# Shaping a minibinder against the acetyltransferase YwnH

A valine on a helix of the target, the phosphinothricin acetyltransferase YwnH, sits where both helices of a 68-residue minibinder come to rest. The structures and binding effects described here are all computed, and none has been measured.

Target sequence: MRVRLAEPKDTVSIAAIYNQGIEERSSTFETAPRSLADMLDRINAMERYPVLVMVDEANQVFGWAGLSSYRGRACYDGIADFSIYLDRSVRGEGLGKQLLQSLLAEAEARGFWKVLSRIFTFNHASLALCEACGFRQVGVYEKHACLEGRWLDCVIVERLFPINQPA

Starting binder: SDDEIEERQGEMVTELVAILKGLKEKLKANPGDKEASAQYKYYMQRLEALVPYTQKFIARHRAAKAAQ

Computed backbone of the complex, before any changes:
Amino acid sequence: MRVRLAEPKDTVSIAAIYNQGIEERSSTFETAPRSLADMLDRINAMERYPVLVMVDEANQVFGWAGLSSYRGRACYDGIADFSIYLDRSVRGEGLGKQLLQSLLAEAEARGFWKVLSRIFTFNHASLALCEACGFRQVGVYEKHACLEGRWLDCVIVERLFPINQPA
Amino acid sequence: SDDEIEERQGEMVTELVAILKGLKEKLKANPGDKEASAQYKYYMQRLEALVPYTQKFIARHRAAKAAQ
């Protein structure tokens, strides 16, 4: 497995892997699954917010990770949200870490001073992966989302890049 | 062959993405453009139709590699 920048040809594989997360969590708390249109927008605008894919030797995509804008205010321009997804057949220790570490290296190289995400408290695999990659759990937003009549708590995780913080 | 079909599918996806990008720019400039809106829906549906086949291919490809 190797990691590279996503290309337009990868769009369908990225969507297929994302949709697995939705299907496996039919009781899942996401109300707005990342649409194919959103994936197209990300693939077509990777100048600031890269998308990486994990591929085998046949160039088949088995995972993806990407940055996105945090907020539209200039004082937050050094902060990005991140997402990471692996195909169900390759979800195991090491591959998720390799992909997320590659995304963090890309984020640092592009001058971000922080990446962050909101992770539902029940997503233990993502929380463990973030801990293994040096993320800090900032805190918990209680009852942060309301999905199908259920209130969901979110852990806020962050990873700093001090080299990109102006003195 | 399966390799030729997959390569042609990658080329088709690349072309559909380029078309959709152009249509998105048209709609950004003129949100009321009904022709562009209908074309966007049409090409998006074609791209969406490829997702289930790709899901099956990923599963078969992984199963084949696990059998080695």
């Amino acid at each position: 497995m190797r990691v590279r920048l996503a290309e337009p040809k990868d769009t369908v594989s990225i969507a297929a892997i994302y949709n697995q997360g939705i299907e496996e969590r039919s009781s899942t708390f996401e109300t707005a699954p990342r649409s194919l249109a959103d994936m197209l927008d990300r693939i077509n605008a990777m100048e600031r917010y890269p998308v990486l894919v994990m591929v085998d030797e046949a160039n088949q995509v088995f995972g993806w990770a990407g940055l996105s804008s945090y907020r539209g205010r200039a004082c937050y321009d050094g902060i990005a949200d991140f997402s990471i997804y692996l195909d169900r057949s390759v979800r195991g220790e090491g591959l998720g870490k390799q992909l997320l570490q590659s995304l963090l290296a890309e984020a640092e190289a592009r001058g971000f001073w922080k990446v962050l995400s909101r992770i539902f408290t029940f997503n233990h695999a993502s929380l463990a992966l973030c801990e293994a990659c040096g993320f800090r759990q900032v805190g918990v937003y209680e009852k942060h989302a309301c999905l199908e009549g259920r209130w969901l708590d979110c852990v806020i995780v962050e990873r700093l890049f001090p080299i990109n913080q102006p003195a | 062959s399966d390799d030729e079909i997959e390569e042609r599918q990658g080329e088709m996806v690349t072309e559909l993405v380029a078309i959709l990008k152009g249509l998105k720019e048209k709609l950004k400039a003129n949100p009321g453009d009904k022709e562009a809106s209908a074309q966007y829906k049409y090409y998006m549906q074609r791209l969406e139709a490829l997702v289930p086949y790709t899901q099956k291919f990923i599963a078969r490809h992984r199963a084949a590699k696990a059998a080695q």

That valine is target Val12, which forms a nonpolar patch with Leu36 and Leu40. Farther along, the binder's second helix reaches target Phe62 and its polar neighbors, including Asp56, Gln60 and Asp87. Each candidate is made from, and compared with, the best design so far, called the current lead. All mutations are in the binder.

## Thr54Ser

Problem: Binder Thr54, on the second helix, rests against target Val12, Ser13 and Ala16. What does removing its methyl group do?

Solution: The candidate ranks higher and becomes the current lead. Ser54 touches only target Ser13. Binder Ile58 gains target Ile17, while binder Leu50 and His61 lose target Val12 and Phe62, respectively. A smaller side chain may let the helix settle differently.

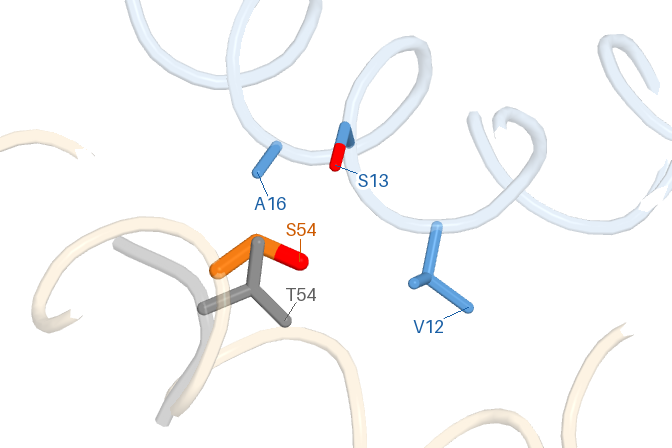
Thr54Ser is shown with the old side chain in gray, the new in orange, and target Val12, Ser13 and Ala16 in blue. These views use one predicted model apiece and draw its polar contacts as dashes; the description keeps to bonds found in a majority of the models.

## Glu48Tyr

Problem: Binder Glu48, on the second helix, lies against target Leu36. How does tyrosine fare there?

Solution: It is expected to reduce affinity sharply. The binder can no longer be placed reliably, perhaps because the ring lacks room.

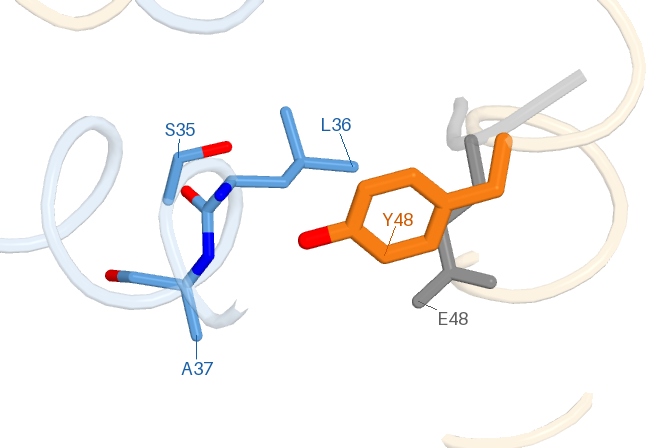
Glu48Tyr is overlaid on the earlier pose, beside target Ser35, Leu36 and Ala37.

## Val13Leu/Lys21Glu/Leu47Phe

Problem: On the binder's first helix, Val13 touches target Lys9 and Val12, and Lys21 touches target Asn44. On its second, Leu47 meets target Val12 and Leu36. What follows from two enlargements and a charge reversal?

Solution: This candidate ranks far lower and adopts a different pose. Leu13 has no stable contact, Glu21 meets target Pro33, and Phe47 keeps only target Leu36. The individual effects cannot be separated here.

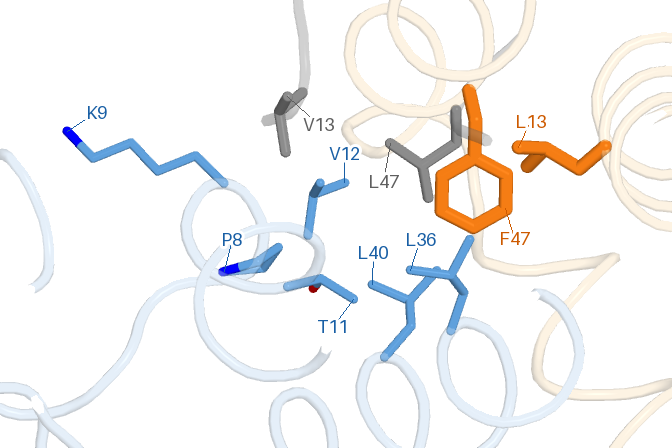
Leu47Phe and Val13Leu appear with target Lys9, Val12, Leu36 and Leu40.

## Val51Phe

Problem: Binder Val51, on the second helix, sits among target Val12, Ala16 and Leu36. What happens with an aromatic ring in its place?

Solution: Predicted affinity is greatly reduced, and no dependable pose emerges. The space probably cannot hold phenylalanine.

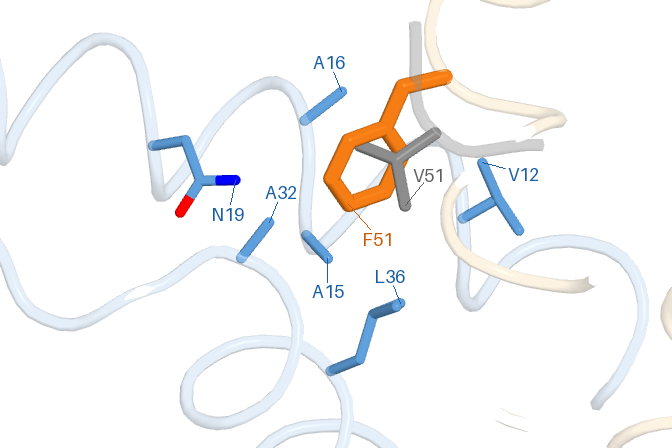
Val51Phe is shown among target Val12, Ala15, Ala16 and Leu36.

## Leu47Phe

Problem: Binder Leu47 bridges target Val12 and Leu36. What does phenylalanine do as the only mutation?

Solution: It ranks far below the current lead. The ring keeps both contacts and adds target Thr11 and Leu40, so touching more does not ensure a better fit. Its bulk may strain the surrounding packing.

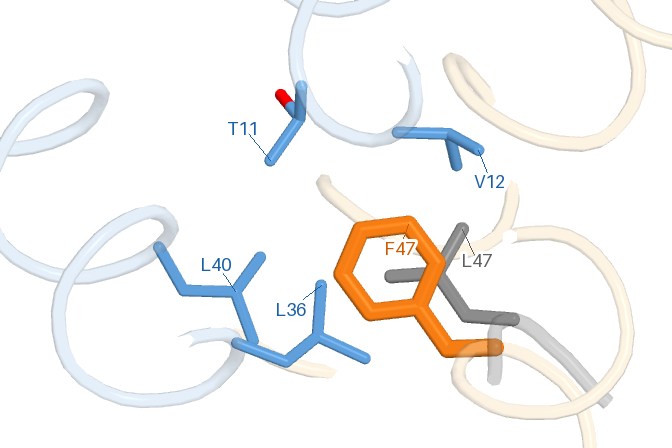
Leu47Phe faces target Thr11, Val12, Leu36 and Leu40.

## Lys65Leu

Problem: Binder Lys65, near the end of the second helix, only grazes target Glu57. How does leucine compare?

Solution: A large reduction in affinity is expected. Leu65 finds no lasting partner and the pose shifts: binder Ile58 and Arg62 leave target Phe62, and Arg62 loses its hydrogen bond to the backbone of target Ser89. A short, wholly nonpolar side chain may suit this acidic edge poorly.

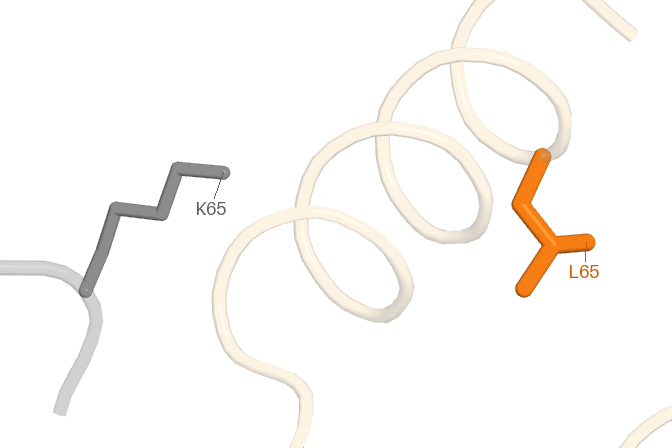
Lys65Leu is shown with the old binder overlaid on the new pose and no target residue near enough to draw.

## Val51Ala

Problem: Binder Val51 contacts target Val12, Ala16 and Leu36. What if it is trimmed to alanine?

Solution: The candidate ranks much lower. Ala51 makes no consistent contact, and the binder sits differently. Together with the phenylalanine result, this suggests a space that needs filling but has little room to spare.

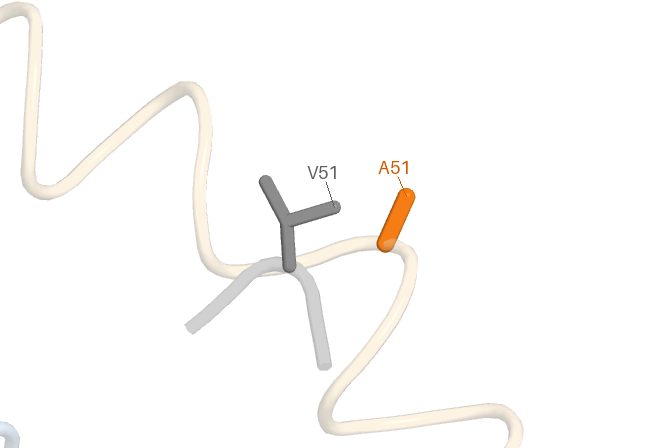
Val51Ala is shown with the old binder superimposed on the new pose and no target residue in range.

## Asp2Leu

Problem: Binder Asp2, at the start of the first helix, has no regular contact with the target. Does a leucine there matter?

Solution: The mutation is expected to enhance affinity, and it joins Thr54Ser in the current lead. Leu2 has no regular contact either, so the contacts do not explain the gain.

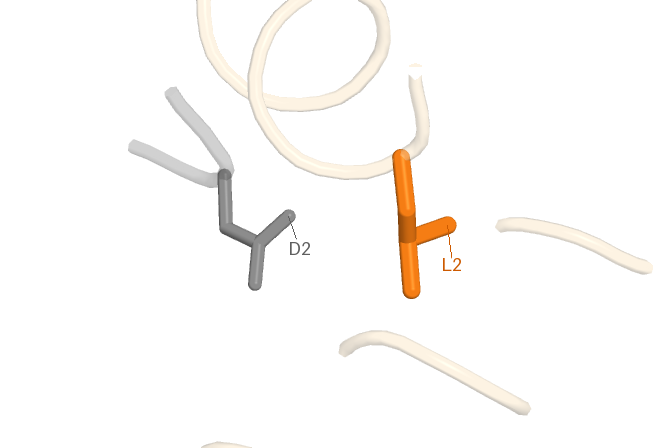
Asp2Leu appears with the old binder placed on the new pose and no target residue nearby.

## Asp33Asn/Leu47Phe/His61Asn

Problem: Binder Asp33 lies in a loop without a stable target partner, and Leu47 touches target Val12 and Leu36. In this lead, binder His61, on the second helix, meets target Gln60 and Phe62. How do these mutations fare together?

Solution: They rank far lower. Asn33 stays unengaged, Phe47 again adds target Thr11 and Leu40, and Asn61 hydrogen-bonds to target Gln60 but loses Phe62. New contacts elsewhere, including a hydrogen bond from binder Ser54 to target Ser13, do not compensate. Leu47Phe probably contributes, given its result alone.

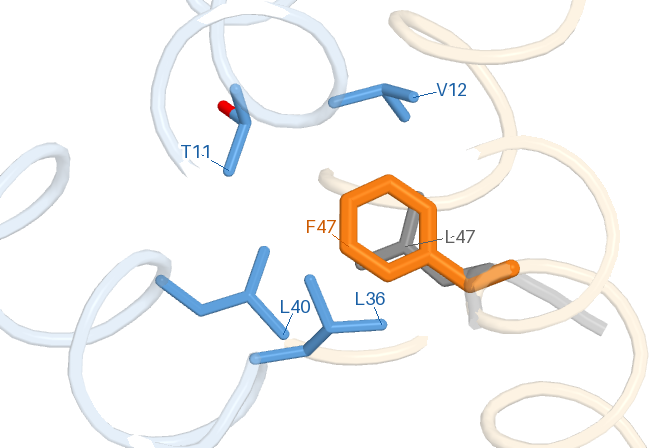
Leu47Phe from this combination is drawn with target Thr11, Val12, Leu36 and Leu40.

## Pro52Ala

Problem: Binder Pro52 sits within the second helix and makes no persistent target contact. What does helix-favoring alanine do?

Solution: Affinity is expected to be much reduced, and the binder's placement becomes uncertain. Direct contacts offer no explanation, though proline may set a bend that positions its neighbors.

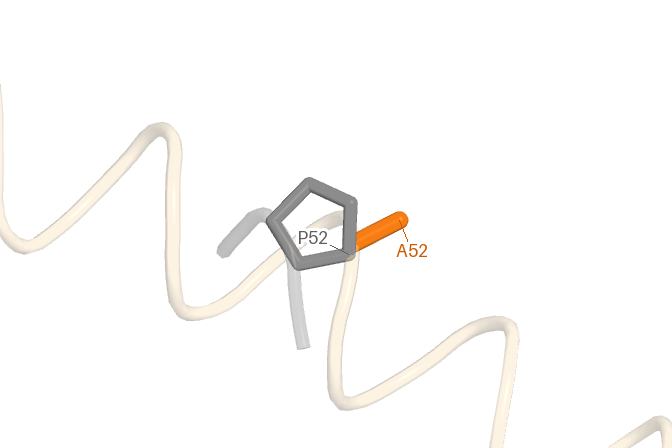
Pro52Ala is shown with no target residue close enough to include.

## His61Asn

Problem: Binder His61 leans on target Gln60 and Phe62. What does asparagine do by itself?

Solution: It ranks lower. Asn61 hydrogen-bonds to target Gln60 but leaves Phe62, while binder Lys65 gains a salt bridge to target Asp56. These polar contacts apparently do not replace the ring's packing.

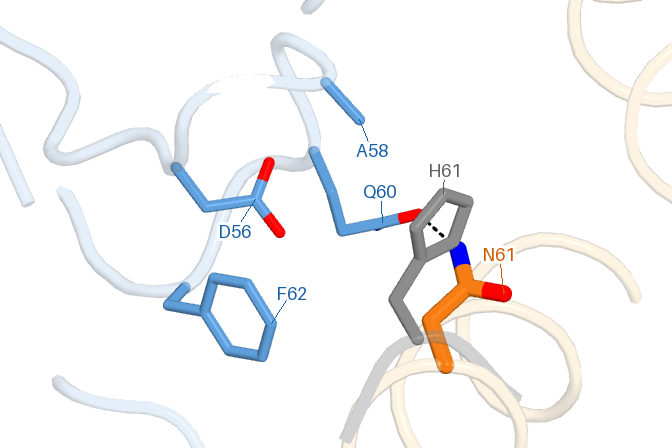
His61Asn sits beside target Asp56, Gln60 and Phe62.

## His61Phe

Problem: What if binder His61, against target Gln60 and Phe62, is exchanged for a nonpolar ring?

Solution: This mutation is expected to reduce affinity. Phe61 keeps target Phe62 but loses Gln60. Binder Ile58 and Arg62 both leave target Phe62, and Arg62 pairs with target Asp87, close to the like-charged Arg88. Histidine may suit this spot by being both flat and polar.

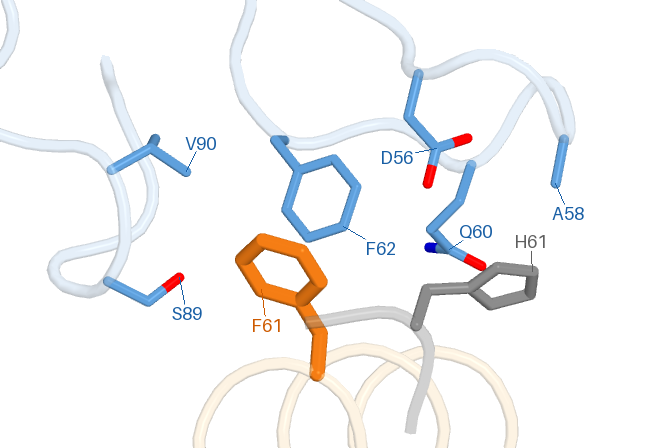
His61Phe is shown with target Asp56, Gln60, Phe62 and Val90.

## Pro52Ala/Phe57Val/His61Asn

Problem: Along the binder's second helix, Pro52 has no lasting target contact, Phe57 brushes target Gln60, and His61 meets target Gln60 and Phe62. What comes of replacing them all?

Solution: The candidate ranks far lower, with no trustworthy pose. Pro52Ala and His61Asn each ranked lower alone and probably contribute, while the effect of Phe57Val remains unknown.

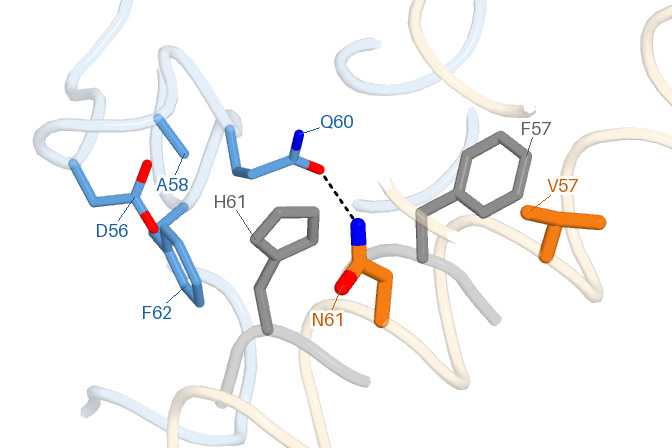
His61Asn and Phe57Val appear near target Asp56, Gln60 and Phe62.

## Ser54Val

Problem: In the current lead, binder Ser54 touches target Val12 and Ser13. How does valine compare?

Solution: Valine is expected to reduce affinity greatly. It keeps both contacts, while binder Leu50 regains target Val12 and binder His61 hydrogen-bonds to target Asp56, so no lost contact explains the drop. Since valine and threonine both trail serine, branching next to the backbone may be unfavorable here.

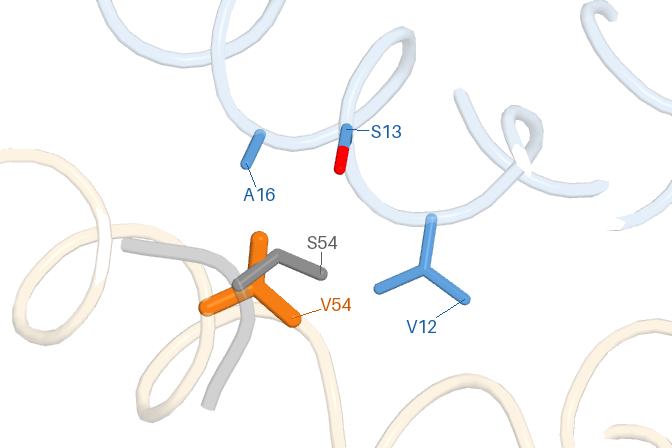
Ser54Val faces target Val12, Ser13 and Ala16.

## Val13Trp/Thr14Tyr/His61Tyr

Problem: On the binder's first helix, Val13 contacts target Lys9 and Val12, and Thr14 skims target Pro8 and Lys9. Binder His61 meets target Gln60 and Phe62. What do large aromatics do at these positions?

Solution: The combination ranks much lower and yields no reliable placement. Crowding near target Val12 is plausible, but no single mutation can be blamed.

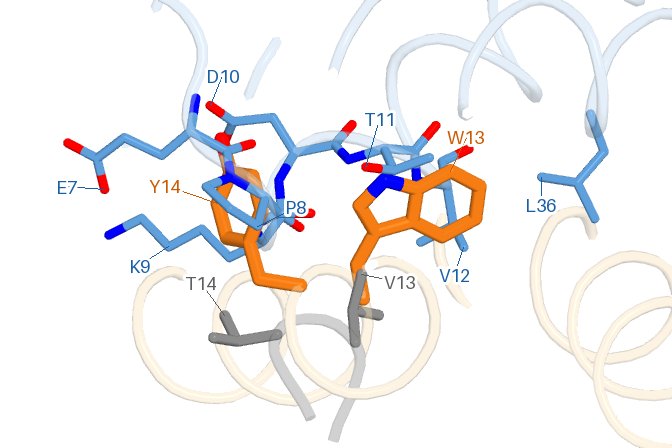
Val13Trp and Thr14Tyr are overlaid on the earlier pose, near target Pro8, Lys9 and Val12.

## Arg62Leu

Problem: Binder Arg62, on the second helix, touches target Phe62, Ser89 and Val90, hydrogen-bonds to the Ser89 backbone, and forms a salt bridge with target Glu93. What is the effect of leucine?

Solution: Predicted affinity is reduced. Leu62 retains only target Phe62, and binder Ile58 loses target Ile17, although binder His61 gains a hydrogen bond to target Asp56. Arginine's reach and polar tip probably account for the difference.

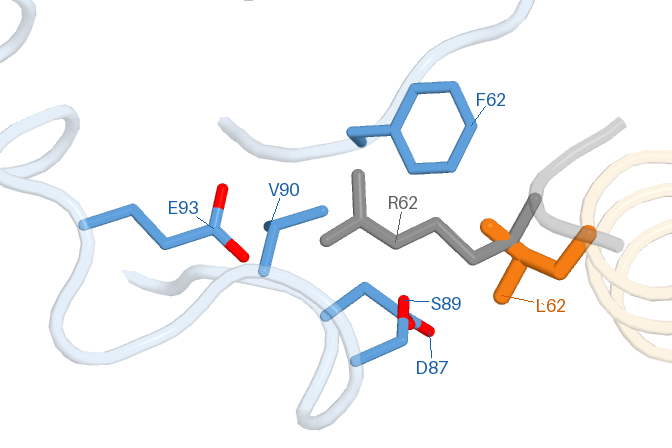
Arg62Leu is drawn with target Phe62, Ser89, Val90 and Glu93.

## Glu6Met/Ser54Ala/Lys65Tyr

Problem: Binder Glu6, on the first helix, lightly touches target Gln60. Binder Ser54 meets target Val12 and Ser13, and binder Lys65 grazes target Glu57. How does this set of mutations fare?

Solution: It ranks higher, and all three mutations enter the current lead. Tyr65 lies against target Met1, Val90 and Glu93 and hydrogen-bonds to Glu93. Ala54 touches target Val12, while Met6 only brushes target Ala58 and Gln60. Binder Arg62 gains a salt bridge to target Asp87, near the like-charged Arg88. Both it and binder Ile58 leave target Phe62, and Ile58 also loses target Asp87.

Tyrosine offers a broad surface and a hydroxyl, which leucine at this position lacked. That makes it a plausible contributor, but no candidate isolates its effect.

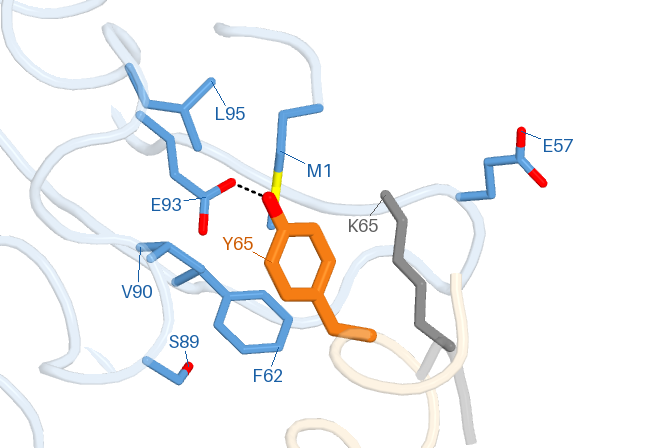
Lys65Tyr is shown with target Met1, Glu57, Val90 and Glu93.

## Leu47Val

Problem: Binder Leu47 still spans target Val12 and Leu36. What happens when it is shortened to valine?

Solution: A steep reduction in affinity is expected. Val47 keeps target Leu36 but misses Val12, and binder Val51 loses target Leu36. Binder Ile58 and Arg62 return to target Phe62, with Arg62 giving up its salt bridge to target Asp87. Leucine seems to provide the needed reach without phenylalanine's bulk.

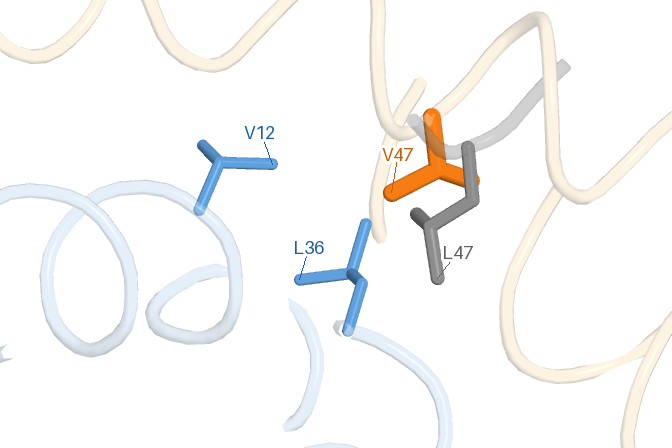
Leu47Val sits beside target Val12 and Leu36.

## Glu48Leu

Problem: Binder Glu48 rests on target Leu36. What results from pairing leucine with leucine?

Solution: The candidate ranks far lower. The pose changes, and Leu48 has no stable contact. Tyrosine also fared poorly here, so a charged residue at the patch's border may help define the binder's orientation.

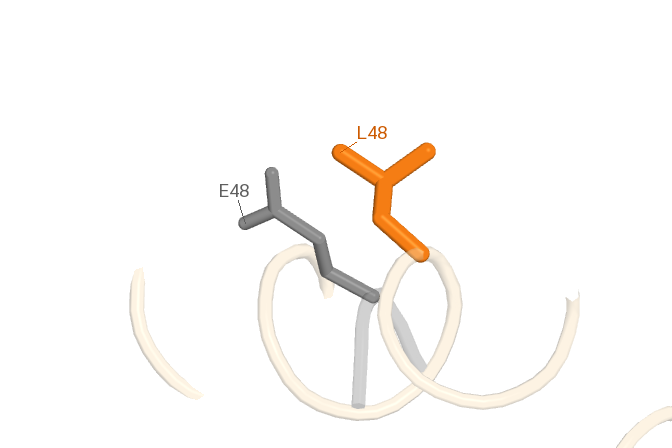
Glu48Leu is shown with the old binder overlaid on the new pose and no target residue within drawing range.

## The final design and what the target wants

The best design carries Asp2Leu/Glu6Met/Thr54Ala/Lys65Tyr. It ranks far higher than the starting binder, and its interface is predicted with confidence.

Final binder: SLDEIMERQGEMVTELVAILKGLKEKLKANPGDKEASAQYKYYMQRLEALVPYAQKFIARHRAAYAAQ

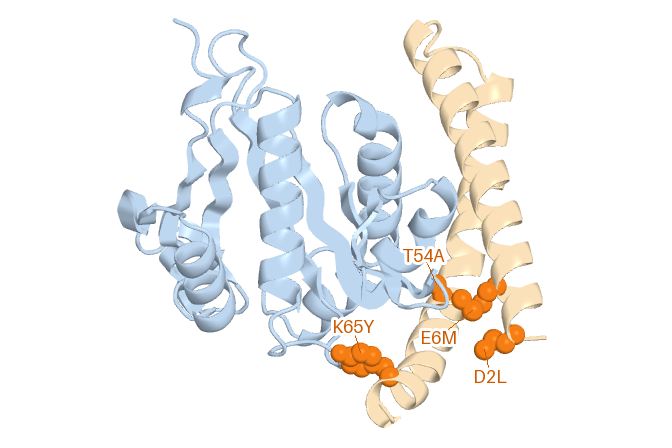
The whole final complex shows the target in pale blue, the binder in pale orange, and side chains that differ from the start as orange spheres.

The predictions favor closely sized aliphatic side chains against target Val12 and Leu36: leucine at binder position 47 and valine at 51. Beside them, they favor glutamate at 48, proline at 52, and a small, unbranched serine or alanine at 54. Binder Val13, Val17 and Met44 extend the nonpolar face, and binder Lys24 pairs with target Asp41, though none of these was tested alone.

At the more polar end of the site, the predictions favor side chains that combine packing with polar bonding. These are binder His61 against target Gln60 and Phe62, binder Arg62 at target Asp87 and Ser89, and, less certainly, binder Tyr65 at target Val90 and Glu93. The changes they advise against are enlarging or shrinking binder residues 47 and 51, branching at 54, replacing Pro52 with alanine, and placing purely nonpolar side chains at 48, 61, 62 or 65.